# Mutating a nanobody against a DUF2917 protein

Our target is a DUF2917 domain-containing protein from Azovibrio restrictus, possibly just one domain of it: MKTLSFTLEHGKLLRLEGAQAWEVRCQGGALMLSGPWPLGDVELHPGQSCTLPTAGLVLAEAWGASRLSLAPPADQPLRRSFAAAHVFQCS

Our starting binder is a nanobody of 113 residues: QVQLQESGGGLVQAGGSLRLSCAASGNPSSISLMGWYRQAPGKEREFVAAILNVEGTSYADSVKGRFTISRDNAKNTVYLQMNSLKPEDTAVYYCASMLANYWGQGTQVTVSS

This is the structural model for those sequences.
């Protein structure tokens, strides 16, 4: 699977469940992510990303008209390292 | 546990239209990111279109302007409207729950010249 890009209107609420190790990247607007520990609440501005540390329900809310990309885990060759190192990796 | 059932495939002449349906049952959270892929004989499966649970869409360049993905959340059903069909669109079309990495059995679309 390849990286997918989407546009969301202000206030749209995306439900991501089962997306552990997927990368969410903000490309425009702003995204408020919330989910179970260790994710908690994370705000993404353009250029910032977060590799999801949980397979639980993550909510992503668009603040303003927003653009995002979703990248599947198949782009991450060091799975054990990512599981240990990416609990809070947002950039 | 999740079941995806494609329908709407068939034989159509070039320039024609078809609408594919994908009915999802089982775990509703697995339908947050739904998509269509296709595989022609002797080729790798390729991405066609994807839709979020909030109407965000993504398309392969080869189908933009001709295909439209949509969903009816009350019915847990995803649609692919295919217009201006070409012989090179001939393939088995698969519905996918992309976060669950789960695929349907596929429906054949054949476009005659």
């Amino acid at each position: 699977m390849k990286t997918l890009s989407f546009t969301l209107e202000h206030g749209k609420l995306l439900r991501l469940e089962g997306a552990q190790a997927w990368e969410v990247r903000c490309q425009g607007g702003a995204l408020m992510l919330s989910g179970p520990w260790p994710l908690g609440d994370v705000e993404l501005h353009p250029g910032q990303s977060c590799t999801l540390p949980t397979a639980g329900l993550v909510l992503a809310e668009a603040w303003g008209a927003s653009r995002l990309s979703l990248a599947p885990p198949a782009d991450q060759p060091l799975r054990r390292s990512f599981a240990a190192a990416h609990v809070f990796q947002c950039s | 546990q999740v079941q995806l059932q494609e329908s709407g495939g068939g034989l159509v002449q070039a320039g024609g239209s078809l609408r594919l349906s994908c009915a999802a049952s089982g775990n509703p959270s697995s339908i947050s990111l739904m998509g269509w892929y296709r595989q022609a004989p002797g080729k790798e499966r390729e991405f066609v279109a994807a839709i979020l649970n909030v109407e965000g869409t993504s398309y392969a360049d080869s189908v933009k302007g001709r295909f439209t993905i949509s969903r009816d959340n009350a019915k847990n059903t995803v649609y692919l409207q295919m217009n201006s069909l070409k012989p090179e669109d001939t393939a088995v079309y698969y519905c996918a729950s992309m976060l669950a990495n789960y695929w349907g059995q596929g429906t054949q679309v054949t476009v005659s010249s």

Residues are numbered sequentially along each chain, without an antibody numbering scheme. Every structure here is computed, and every verdict on binding comes from those models rather than from measurement.

Let's look at the site. The target's strands present the hydrophobic residues L4, F6, L14, L16, W22 and L70, alongside polar S5, K12 and R15. Its M1 and the stretch from E17 to A19 lie in loops.

In the nanobody's CDR1, S29 and S32 form hydrogen bonds, while L33 rests against the target. Framework F47, CDR2's L52 and S58, and CDR3's M98 and L99 add further packing. We compare each mutant with the parent sequence, meaning the best design so far.

## S32R

S32R, in CDR1, is predicted to diminish binding sharply. The serine hydrogen-bonds to the backbone of target R15, whereas the arginine mutant has no reliable placement on the target. A long, positive side chain may fit poorly so close to the backbone and to another arginine. We keep the serine.

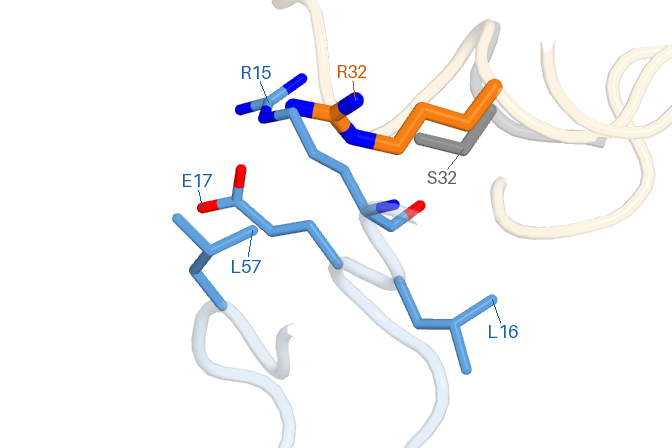
S32R laid onto the parent's pose, with the old side chain gray, the new one orange, and target R15, L16, E17 and L57 blue. Dashes in these pictures mark polar contacts in a single prediction; a bond that most other predictions lack is treated as absent in the text.

## S29A

With S29A, also in CDR1, predicted affinity is essentially unchanged. The serine touches target E17 and hydrogen-bonds to it, and alanine preserves only the touch. That bond seems to contribute little, perhaps because water is an equally good partner. The parent sequence stands.

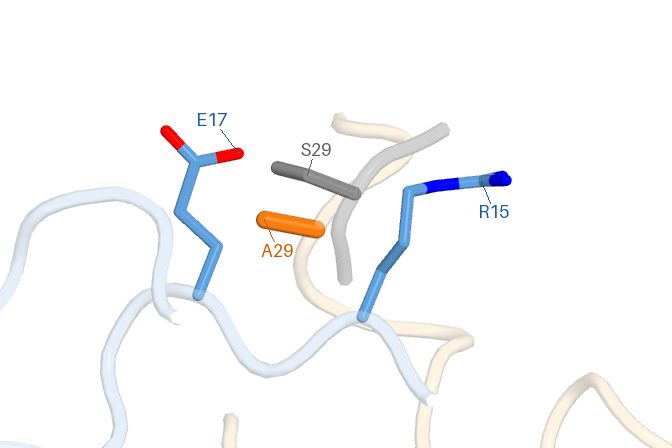
S29A beside target R15 and E17.

## L52F

Predicted affinity is far lower for L52F, in CDR2. The leucine nestles against target F6 and L14, but with phenylalanine the model cannot settle on a binding mode. Both side chains are hydrophobic, so the ring's bulk and flatness are the likely problem. Leucine stays.

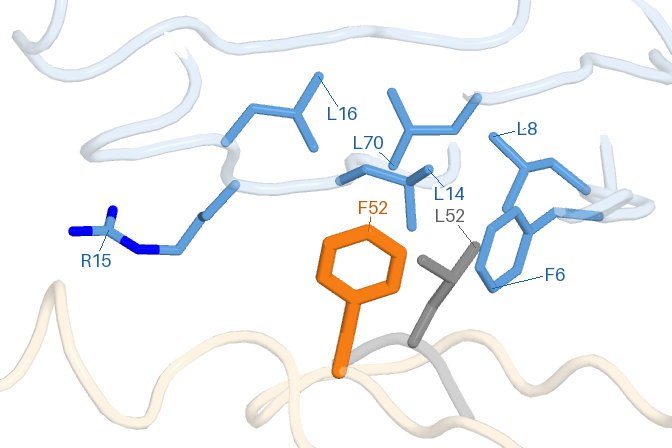
L52F with target F6, L8, L14, R15, L16 and L70.

## L33G + G56S

Together, L33G in CDR1 and G56S in CDR2 are predicted to diminish binding. L33 covers target L4, F6 and W22, while G56 only grazes target F6 and T7. The mutant's placement is uncertain. Stripping away the leucine's hydrophobic surface is a plausible cause, but we cannot separate the mutations, and neither is kept.

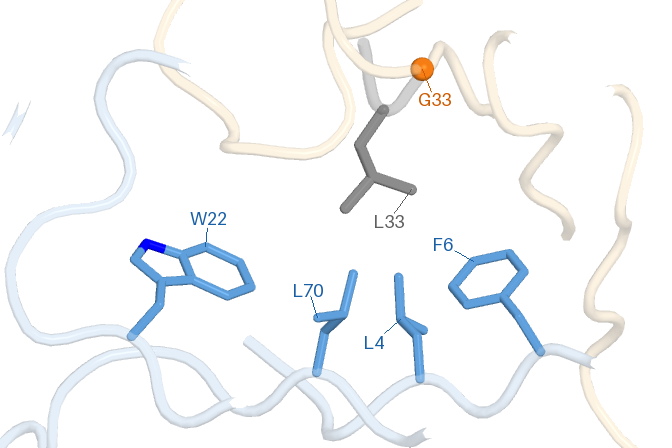
L33G near target L4, F6, W22 and L70.

## L52R

L52R gives a much lower predicted affinity. The CDR2 leucine's contacts with target F6 and L14 give way to a complex the model cannot place with confidence. Arginine is long and charged, and probably ill suited to this oily patch. As with phenylalanine, leucine's compact shape is lost, and we pass over the mutant.

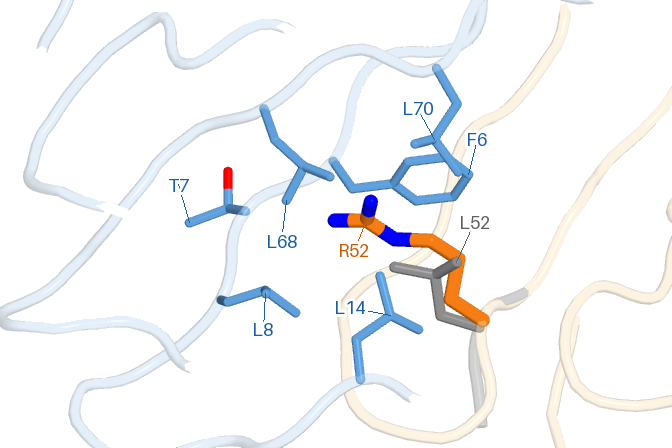
L52R overlaid on the parent's pose, with target F6, T7, L8, L14, L68 and L70.

## S29V + M98K

Combining S29V in CDR1 with M98K in CDR3 is predicted to diminish binding severely. In the parent sequence, S29 bonds to target E17 and M98 lies against target M1 and L4; the mutant yields no dependable pose. Since alanine is tolerated at 29, I suspect the lysine's charge among nonpolar neighbours, though valine could contribute. Both are dropped.

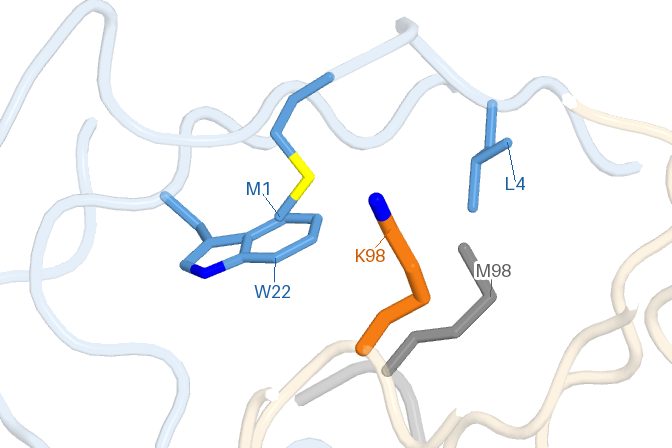
M98K with target M1, L4 and W22.

## G56T

G56T, in CDR2, is predicted to boost binding greatly. Where glycine merely skims target F6 and T7, threonine presses against target F6 and L14. Its short, branched side chain probably fills a gap at the edge of the hydrophobic patch.

The neighbours adjust too. Binder L52 now reaches target L16, and binder N53 meets target R15, although binder S32 gives up its hydrogen bond to that arginine's backbone. This mutant becomes the parent sequence.

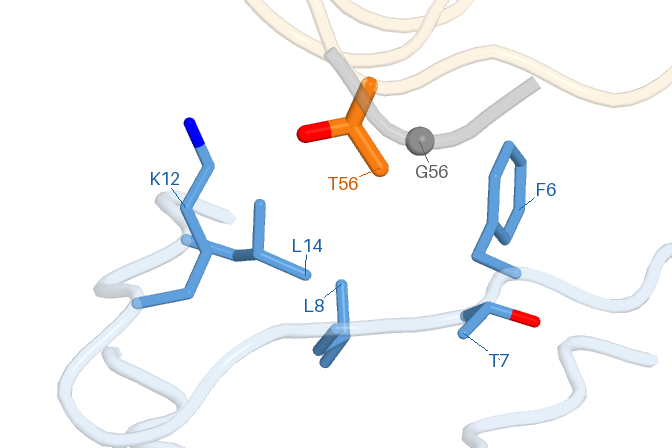
G56T among target F6, T7, L8, K12 and L14.

## L33Q

For L33Q, in CDR1, predicted affinity is far lower. The leucine now sits against target L4 and W22, and with glutamine no clear binding mode emerges. Glutamine is similar in size, but its amide needs hydrogen-bond partners that this surface is unlikely to supply. We retain leucine.

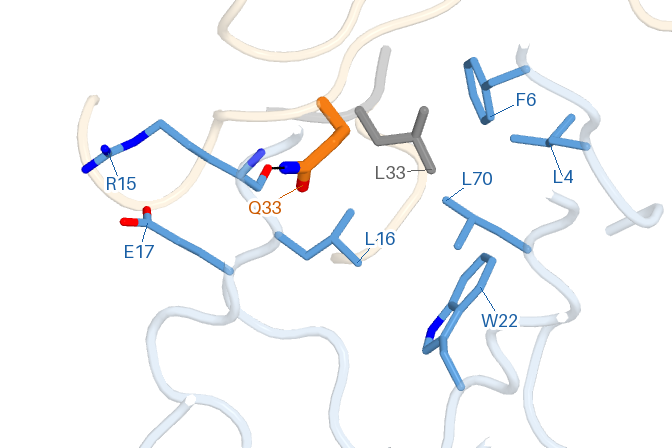
L33Q with target L4, F6, R15, L16, E17, W22 and L70.

## A50M + S58L

The CDR2 pair A50M + S58L is predicted to diminish binding substantially. A50 only brushes target L4 and F6, while S58 touches target F6 and hydrogen-bonds to the backbone of target S5. The mutant has no trustworthy pose. Crowding by either larger residue, or loss of the serine's bond, could be responsible. Neither goes forward.

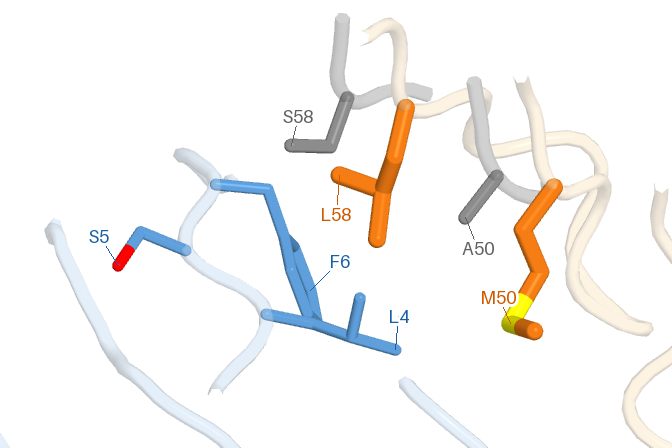
A50M + S58L next to target L4, S5 and F6.

## T57K

T57K, in CDR2, leaves predicted affinity lower. Threonine makes glancing contact with target F6, and lysine makes equally faint contact with target S5 and F6. The contacts offer no real explanation for the drop. Threonine remains.

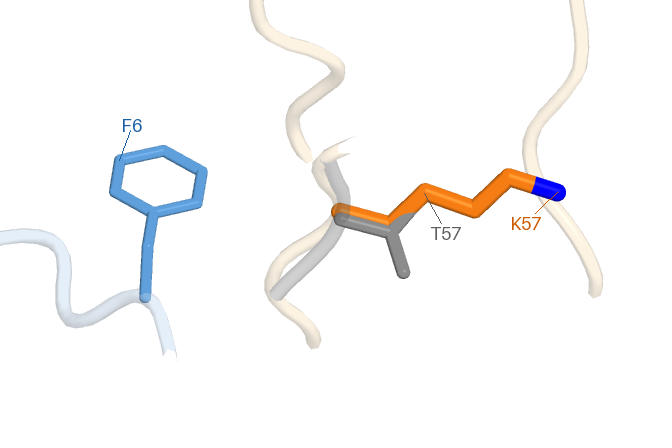
T57K beside target F6.

## L52Y + N101D

With L52Y in CDR2 and N101D in CDR3, predicted affinity is much lower. L52 contacts target F6, L14 and L16; tyrosine trades F6 for target R15. Meanwhile, N101 rests on target M1, which aspartate hardly reaches, and the whole pose moves. Another poorly fitting ring at 52 would echo L52F, but the new charge may share the blame. We keep the parent sequence.

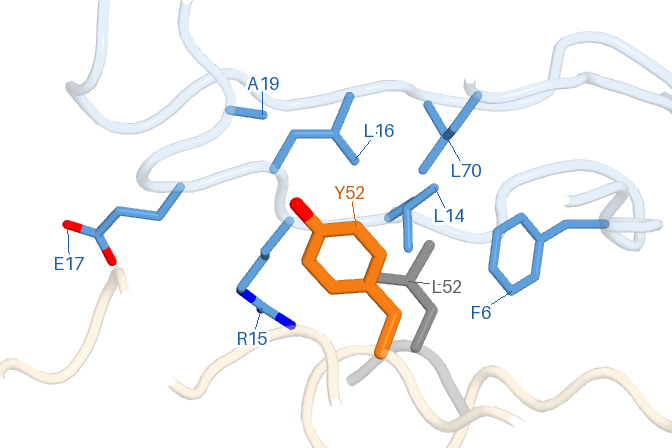
L52Y with target F6, L14, R15, L16, E17, A19 and L70.

## L33A

L33A is predicted to diminish binding markedly. The CDR1 leucine reaches target L4 and W22, while the alanine mutant cannot be positioned reliably. Taken with the glycine and glutamine results, this suggests that position 33 needs both size and hydrophobicity. L33 stays.

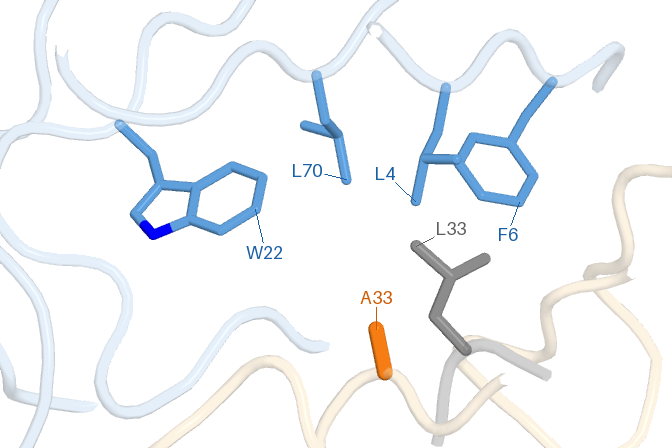
L33A facing target L4, F6, W22 and L70.

## M98I

Predicted affinity is higher with M98I, in CDR3. Isoleucine maintains methionine's contacts with target M1 and L4 and adds target W22, which binder L33 stops touching. Unlike the lysine we saw here, it keeps the position nonpolar, and its stiffer, branched shape may fit more snugly. We carry M98I forward.

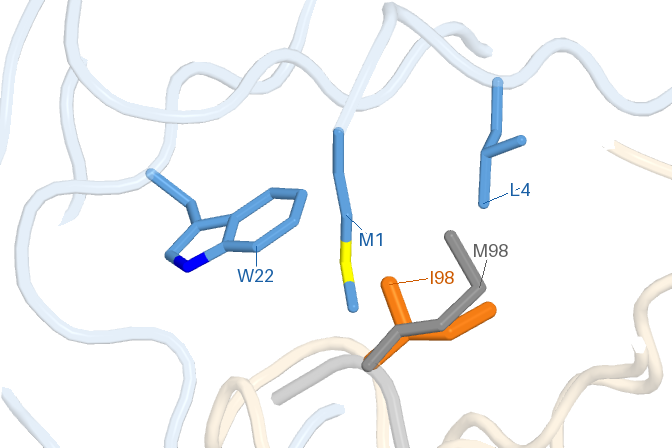
M98I against target M1, L4 and W22.

## S30G + L99F

S30G in CDR1 plus L99F in CDR3 is predicted to boost binding. Position 30 has no lasting target contact either way. At 99, leucine touches target A19 and W22, and phenylalanine extends that footprint to target L16, G18 and L70. The ring plausibly fills a broad hollow, but glycine might also help by reshaping its loop, so we cannot assign the credit. Both join the parent sequence.

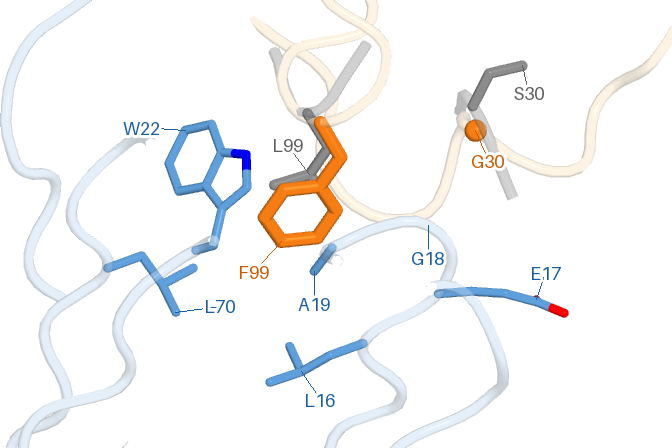
S30G + L99F, with target L16, E17, G18, A19, W22 and L70.

## A100L

A100L, in CDR3, makes no appreciable difference to predicted affinity. Alanine has no persistent contact, while leucine reaches target G18. A glycine in a loop offers little surface to bury, which may be why the new contact brings no gain. We stay with alanine.

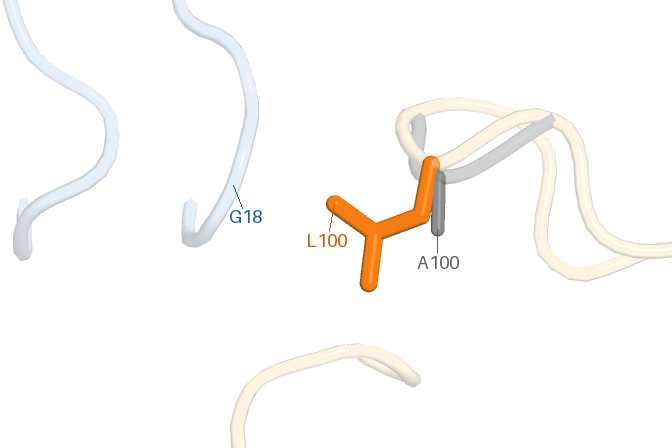
A100L next to target G18.

## V54D

V54D, in CDR2, is predicted to diminish binding strongly. Valine makes no consistent contact, whereas aspartate forms a salt bridge with target K12, and binder S32 gains a contact with target E17. But binder N53 loses its packing against target L14 and R15, along with its hydrogen bond to the R15 backbone. Those losses seem to outweigh the salt bridge, especially as binder E55 already pairs with that lysine in the parent sequence. Valine stays.

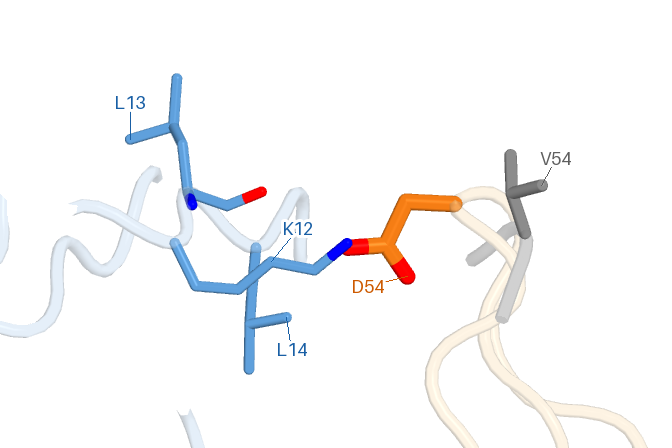
V54D near target K12, L13 and L14.

## The resulting design

The best design carries S30G + G56T + M98I + L99F. Its predicted affinity is far higher than the starting nanobody's, and its interface is modelled with confidence.

Here is its sequence: QVQLQESGGGLVQAGGSLRLSCAASGNPSGISLMGWYRQAPGKEREFVAAILNVETTSYADSVKGRFTISRDNAKNTVYLQMNSLKPEDTAVYYCASIFANYWGQGTQVTVSS

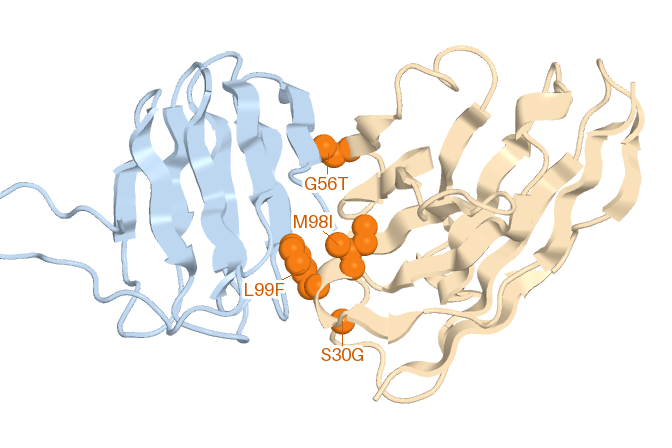
The final complex, with the target pale blue, the binder pale orange, and side chains that differ from the start as orange spheres.

## What this target wants

The predictions favor closely fitted cover for the target's hydrophobic strands. Around target F6 and L14, that means leucine at binder position 52 and a small, branched threonine at 56. Over target L4, it means binder L33, F47 and a branched, nonpolar I98, which also reaches target M1 and W22. Binder N101 and W103 add contact with target M1. The region around target L16, W22 and L70 accommodates an aromatic F99, tested only together with G30.

Around this core, the models favor short polar side chains that bond to the target's backbone: binder S32 to target E17, binder N53 to target R15, and binder S58 to target S5. Binder E55 supplies a salt bridge to target K12.

They disfavor shrinking L33 or making it polar, a ring or arginine at 52, arginine at 32, lysine at 57 and aspartate at 54. Lysine at 98 and bulk at 50 or 58 are suspect, though seen only in double mutants. Above all, they favor new contacts that fill out the hydrophobic interface while keeping its neighbours engaged.